User: This site sets greasy strand residues beside arginines and small polar loop residues, so a binder has to cover hydrophobic surface while accommodating groups that need water or hydrogen bonds. The target is a PTS EIIB type-1 domain-containing protein from Pasteurellaceae.

Target sequence: MADINKILEALGNKENIKQVEACLTRLRVVLHNNRLLNKSMLKKLGAVDVVKVADTQQIIFGTKSAQYRDEIKALL

Starting minibinder, 83 residues: SLPRRLFREYLRLATKLMRKLRADPNGGKFLREVQRDVADMRELYRSYRAGDVTDSEFEILAVVPIKYLKMAIAQVEAAEAAQ

Here is the predicted structure of the unmutated complex.
């Protein structure tokens, strides 16, 4: 499991997160400033890919996605 | 098209898993997670149909949950066989 603080950093820190949810294999985040998203860092942290669909960043973490959602929500 | 085939395969697998989870007294939490994933995948496919998601983007987003659903079904079936 990646360090959740590093995942938050790659998202532009907790202040940049408008909303976080999870699907079975994706962490789904809405950010205030999408330019702060570090896709390369998210991949190093275990994301298969990052795809933006409309206003939502789709981060493919696999089955860890729900745990990351809960950890992020606990820190918001 | 490949996105349409992937979406249909996703739905087939998700439907099969949901049926098994409804029959499992401990399956309710996971059932709700699969139901939410289906709603999100339907929205994603609608975005693909509208031209807002490319073929490649949809394929990337669909392949991983298909693989996961196959694994989850196999685990449930193995548990059924052991009873």

How do they meet?

Model: Mainly through the binder's second and third helices. Every structure here is modelled, and every verdict on binding is a prediction from it, not a measurement. Each candidate carries replacements in the binder and is compared with the parent, the best design so far.

User: Ser47 in helix 2 grazes target Val53, and Val64 in helix 3 rests on target Thr25 and Ile60. Is the candidate with Ser47Met and Val64Leu worse at binding than the parent?

Model: No, it is predicted to be equivalent, so the parent stays. Met47 settles against target Val53, while Leu64 keeps target Thr25 but loses Ile60. A gain may offset a loss.

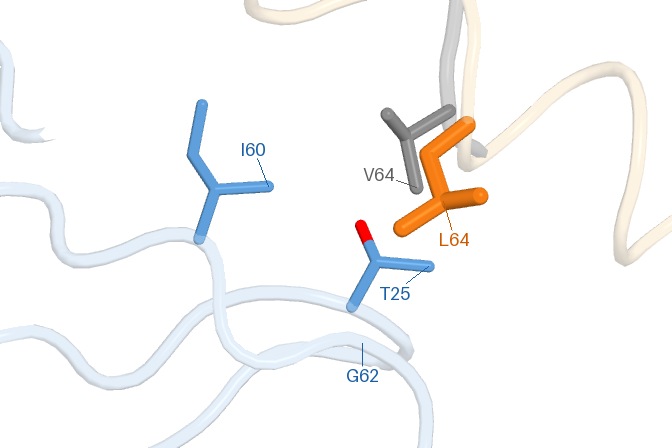
Val64Leu, with the old side chain gray, the new one orange, and target Thr25, Ile60 and Gly62 blue. Throughout, dashed lines are the polar contacts of just the one model drawn; the text follows the consensus of the predictions, so the two can differ.

User: Phe30 in helix 2 skims target Leu24, while Tyr68 in helix 3 covers target Leu24, Thr25 and Thr63. Do Phe30Leu and Tyr68Gln reduce affinity?

Model: Yes, predicted affinity drops sharply, and no reliable pose emerges. Losing the ring that covers those loop residues is a plausible cause, though this pair cannot separate the replacements.

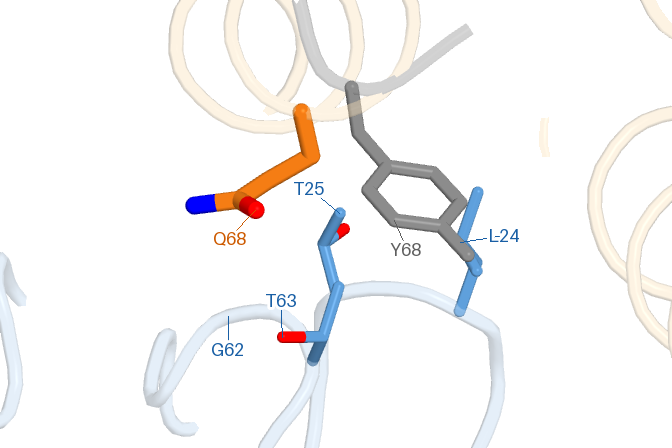
Tyr68Gln beside target Leu24, Thr25 and Thr63.

User: Asp40 in helix 2 touches target Cys23 and forms a salt bridge with target Arg28. Does Asp40Tyr bring stronger binding?

Model: Yes, stronger binding is predicted, and this becomes the parent. Tyr40 lies against both target residues. The salt bridge seems dispensable, perhaps because it does not repay the cost of stripping water from a carboxylate.

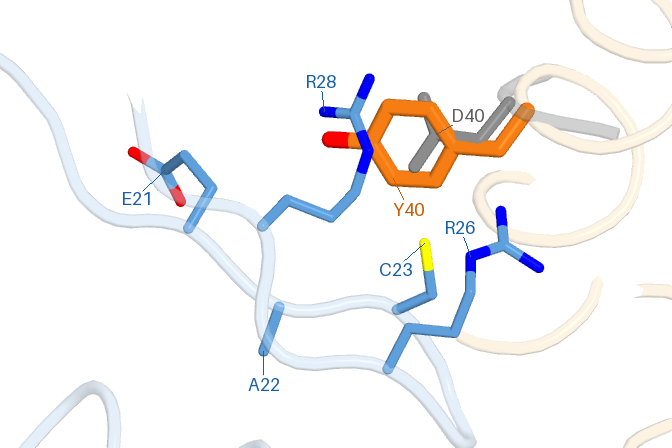
Asp40Tyr near target Cys23, Arg26 and Arg28.

User: In helix 3, binder Ile60 contacts target Asp49, and Leu61 sits on target Val51 and Ile60. Does binding rise after Ile60Glu and Leu61Arg?

Model: No, it is predicted to fall steeply, with no dependable placement of the binder. Glutamate could repel target Asp49, and arginine would bring charge onto hydrophobic strand residues. Either could be responsible.

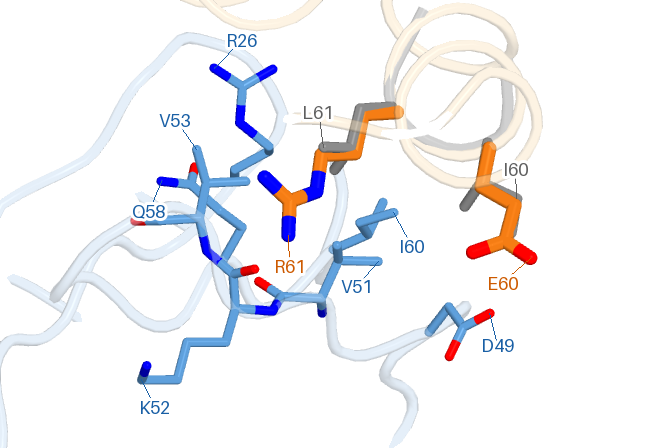
Ile60Glu and Leu61Arg laid onto the parent's pose, near target Asp49, Val51 and Ile60.

User: Pro65 in helix 3 leans on target Thr25. Is the Pro65Ala candidate worse at binding?

Model: Yes, it is predicted to be worse. Ala65 makes no steady contact. Binder Ile60 leaves target Asp49, and binder Leu61 trades target Val51 for Arg26. In this parent, proline may help position the neighbouring stretch of helix.

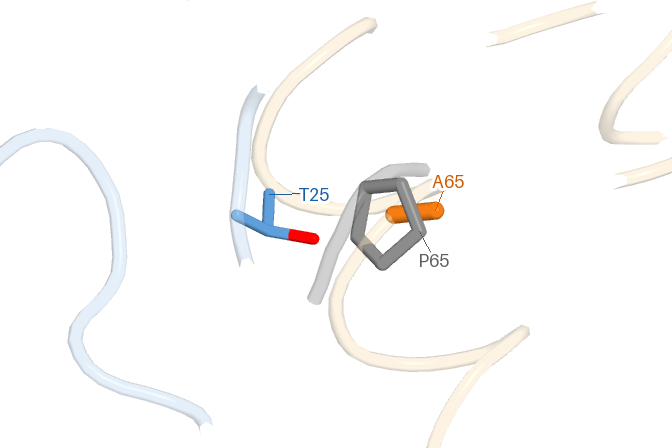
Pro65Ala beside target Thr25.

User: Phe30 only brushes target Leu24. Does Phe30Met reduce affinity?

Model: No, predicted affinity stays about the same, and the parent is kept. Methionine brushes the same leucine, suggesting that this position contributes little.

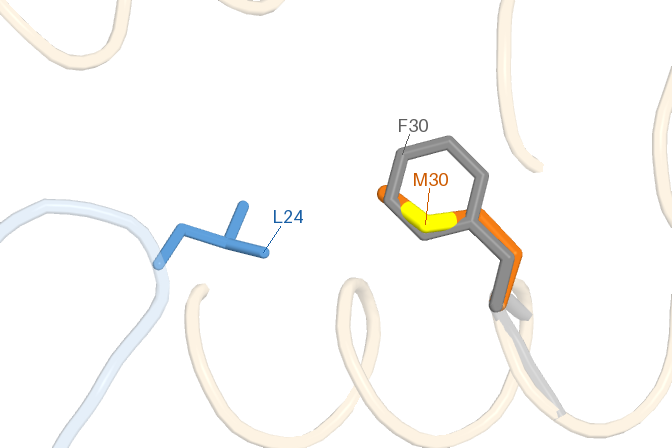
Phe30Met beside target Leu24.

User: Does Pro65Asn, replacing the proline against target Thr25, strengthen binding?

Model: No, modelled binding weakens greatly. Asn65 hydrogen-bonds to target Thr25 and Arg26, but binder Asp37 loses its hydrogen bond to the backbone of target Leu24, and binder Ile60 and Leu61 lose strand contacts. The new bonds may come at the expense of the wider fit.

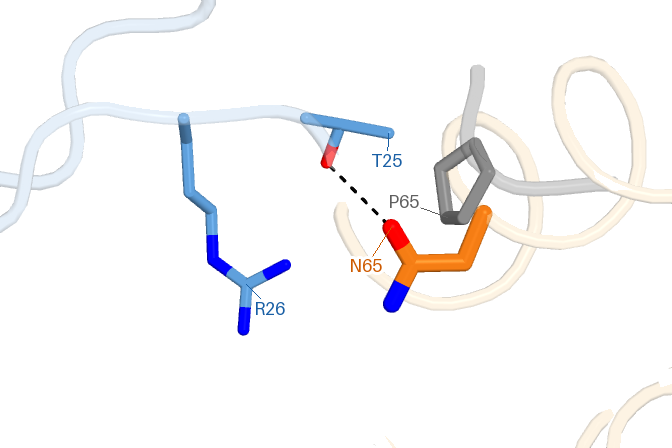
Pro65Asn with target Thr25 and Arg26.

User: With Phe30 at the fringe of target Leu24 and Pro65 on target Thr25, does binding rise after Phe30Leu and Pro65Gln?

Model: No, it falls in the prediction. Leu30 stays peripheral, while Gln65 touches target Thr25 and hydrogen-bonds to it and Arg26. Binder Asp37 again loses its bond to the target backbone, suggesting a similar disturbance, though neither replacement is isolated here.

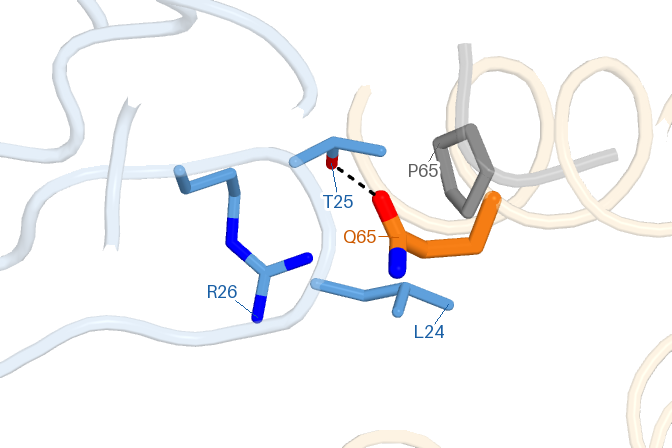
Pro65Gln with target Leu24, Thr25 and Arg26.

User: Pro65Leu puts a larger hydrophobic residue where proline meets target Thr25. Is that candidate worse at binding?

Model: Yes, it is predicted to be far worse. Leu65 reaches target Thr25 and Arg26, while binder Asp37 exchanges its backbone hydrogen bond for a salt bridge with target Arg26. Larger residues here, polar or not, seem to shift the binder against this loop.

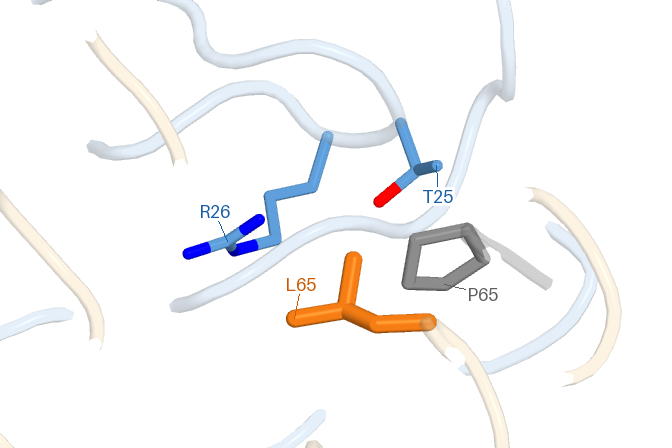
Pro65Leu with target Thr25 and Arg26.

User: In helix 2, Phe30 grazes target Leu24 and Leu44 rests on target Val53. Do Phe30Ile and Leu44Phe reduce affinity?

Model: No, computed affinity is about level, and neither is kept. Ile30 has no steady contact, while Phe44 spreads over target Arg26, Val53 and Gln58. That gain may be cancelled as binder Asp37 loses its backbone hydrogen bond and binder Leu61 leaves target Ile60.

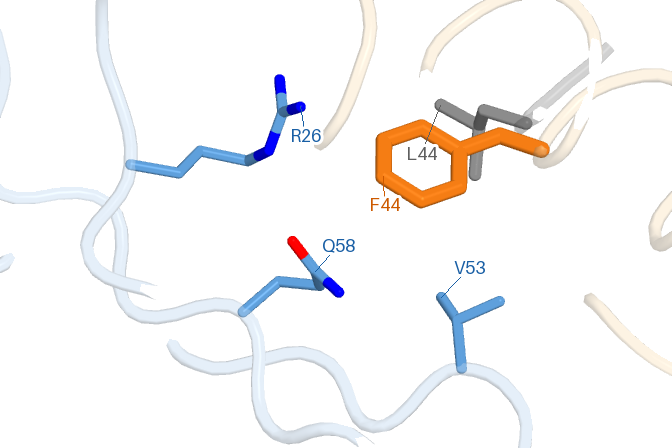
Leu44Phe with target Arg26, Val53 and Gln58.

User: Val34 in helix 2 scarcely reaches target Leu24. Does Val34Phe bring stronger binding?

Model: No, much weaker binding is predicted. Binder Phe34 and Phe30 both press against target Leu24, and binder Glu33 gains a salt bridge with target Arg69. These added contacts do not explain the decline.

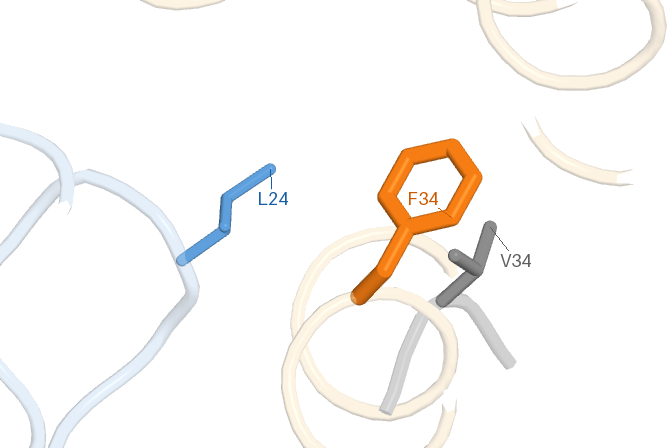
Val34Phe beside target Leu24.

User: Does binding rise after Phe30Leu alone, at that light contact with target Leu24?

Model: No, it is predicted to stay flat, so the parent remains. Leu30 touches just as lightly, although binder Tyr68 loses target Thr25. This suggests that Tyr68Gln and Pro65Gln drove the declines when paired with it.

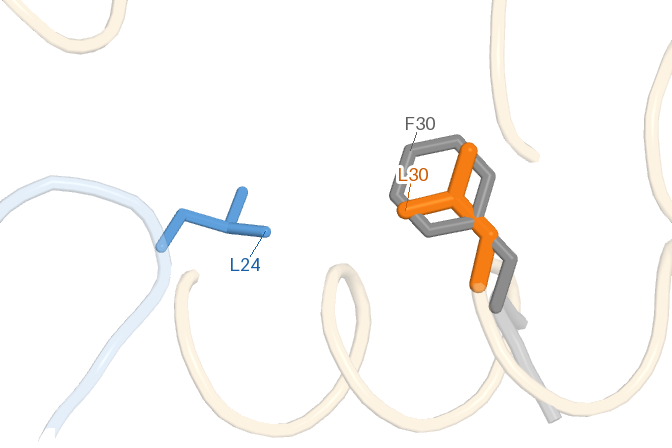
Phe30Leu beside target Leu24.

User: Tyr40 lies against target Cys23 and Arg28. Is the Tyr40Asn candidate worse at binding?

Model: No, it is predicted to be better and becomes the parent. Asn40 keeps only target Cys23, and binder Leu61 loses target Ile60, so contacts do not explain the gain. Since tyrosine and asparagine both outrank aspartate, the position may prefer a neutral polar group.

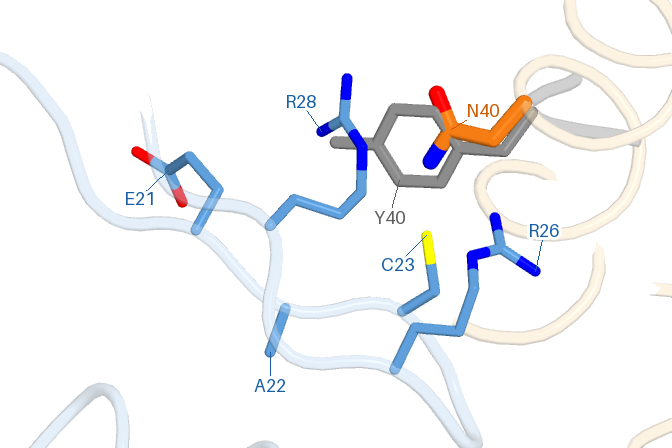
Tyr40Asn near target Cys23, Arg26 and Arg28.

User: Asp37 in helix 2 touches target Leu24 and hydrogen-bonds to its backbone, while Tyr68 covers target Leu24, Thr25 and Thr63. Do Asp37Ile and Tyr68Phe reduce affinity?

Model: Yes, expected affinity drops greatly, and the pose becomes uncertain. Isoleucine's side chain cannot make that hydrogen bond, and phenylalanine lacks tyrosine's hydroxyl. Either loss may matter.

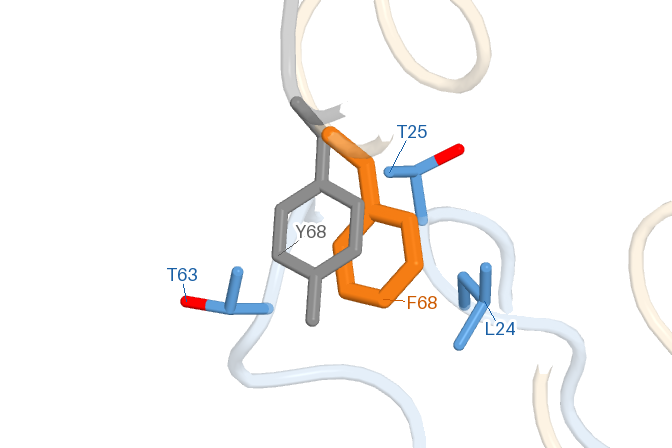
Tyr68Phe laid onto the parent's pose, with target Leu24, Thr25 and Thr63.

User: Binder Leu44 contacts target Val53, and binder Ile60 contacts target Asp49. Do Leu44Ser and Ile60Ala bring stronger binding?

Model: Yes, predicted binding strengthens, and both carry forward. Ser44 hydrogen-bonds to target Arg26, while Ala60 only skims the surface. Target Arg28 gains contact with binder Asn40 and a salt bridge with binder Glu43. Smaller side chains may let the helices settle around the arginines, but the credit belongs to the pair.

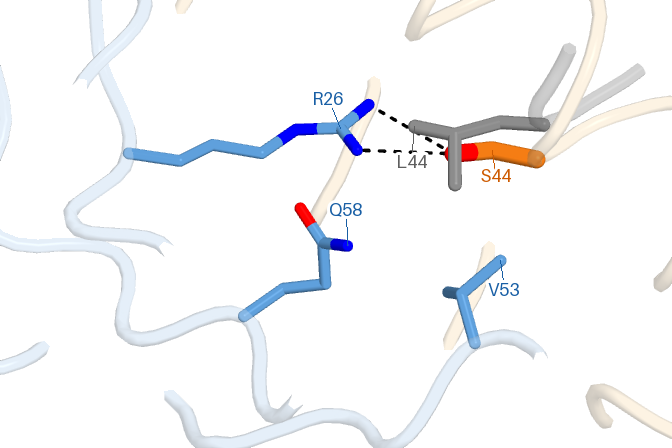
Leu44Ser with target Arg26, Val53 and Gln58.

User: In helix 3, Glu57 rests on target Val51 and Pro65 on target Thr25. Does binding rise after Glu57Gly and Pro65Ala?

Model: Yes, it rises in the prediction, making this the parent. Both new residues hardly reach the target, but target Arg26 gains a salt bridge with binder Asp37 and hydrogen-bonds to binder Asn40 instead of Ser44. Pro65Ala alone was unfavorable earlier, so Glu57Gly or the intervening replacements may account for the difference.

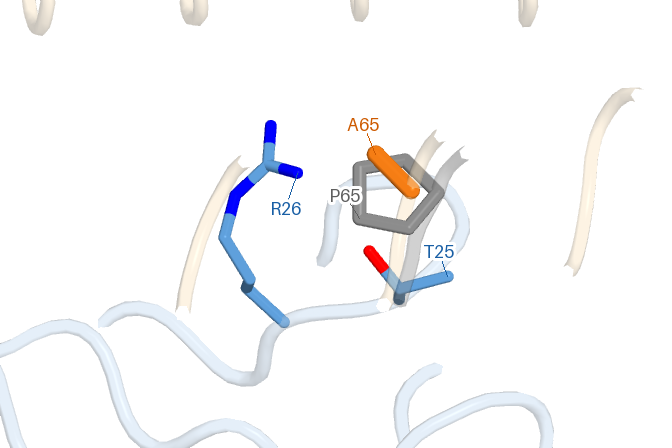
Pro65Ala with target Thr25 and Arg26.

User: Ser47 lightly touches target Val53 and Ala54. Is the Ser47Glu candidate worse at binding?

Model: No, it is predicted to be equivalent and is not kept. Glu47 makes fuller contact with both, but binder Asn40 loses hydrogen bonds to target Arg26 and Gln58, possibly an even trade.

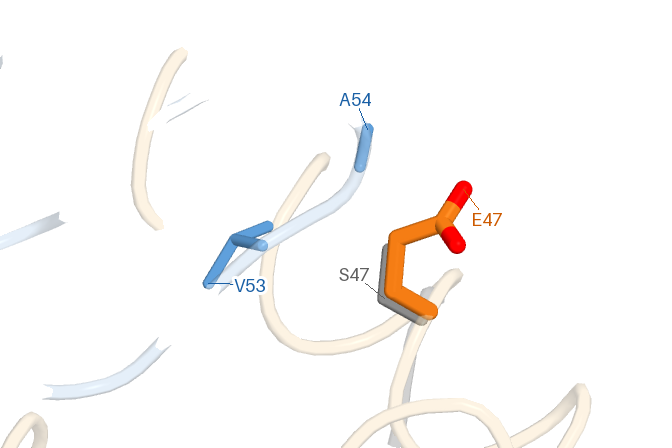
Ser47Glu with target Val53 and Ala54.

User: Phe30 brushes target Leu24, and Leu61 nestles among target Arg26, Val51, Gln58 and Ile60. Do Phe30Tyr and Leu61Arg reduce affinity?

Model: Yes, predicted affinity falls sharply, leaving no trustworthy pose. Arginine is the likelier cause, since it would put positive charge on a hydrophobic patch beside target Arg26. Both candidates carrying it fare badly, though neither isolates it.

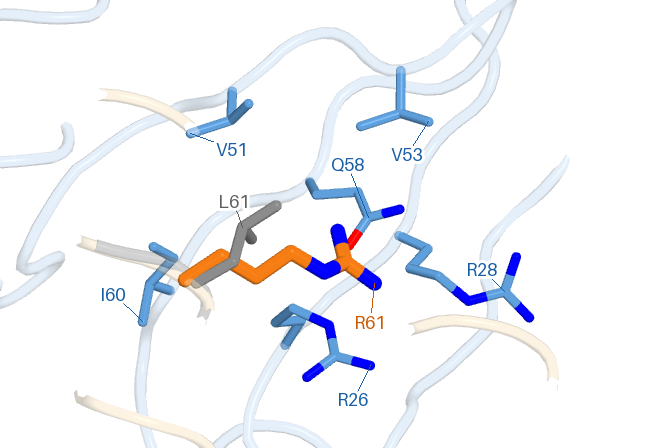
Leu61Arg laid onto the parent's pose, with target Arg26, Val51, Gln58 and Ile60.

User: Which design ranks best overall, and what does this target want from a binder?

Model: The best differs from the start by Asp40Asn, Leu44Ser, Glu57Gly, Ile60Ala and Pro65Ala. It is predicted to bind far better, with a confidently modelled interface.

Its sequence: SLPRRLFREYLRLATKLMRKLRADPNGGKFLREVQRDVANMRESYRSYRAGDVTDSGFEALAVVAIKYLKMAIAQVEAAEAAQ

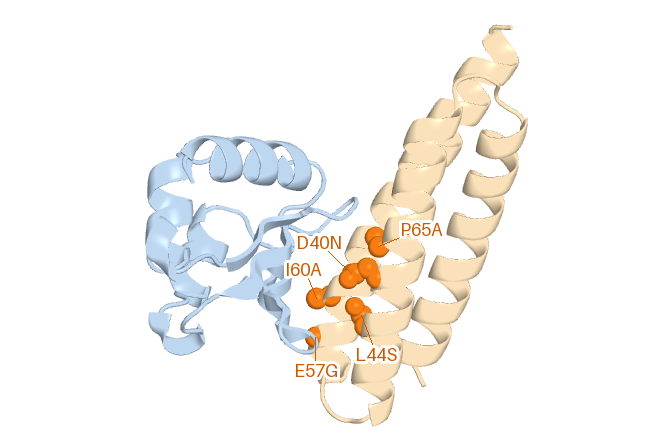
The whole final complex, with the target pale blue, the binder pale orange, and side chains that differ from the start as orange spheres.

The predictions favor hydrophobic side chains at binder Leu61 and Val64, over the target's strand patch of Val48, Val51 and Ile60, with an aromatic Tyr68 across target Leu24, Thr25 and Thr63. On helix 2 they favor compact polar residues: Asp37 bonding to the backbone of target Leu24 and pairing with target Arg26, and a neutral Asn40 bonding to target Arg26 and Gln58. Small residues at binder positions 44, 57, 60 and 65 are favored in the combinations tried, while extra contact at 47 brings no evident gain and position 30 tolerates leucine or methionine.

They disfavor asparagine, glutamine or leucine at binder position 65 and phenylalanine at 34. From paired replacements only, they also argue against charge at 60 and 61 and against giving up Asp37 or Tyr68. Across the series, the predictions favor side chains that preserve the overall fit, and added contact alone is a poor guide to that.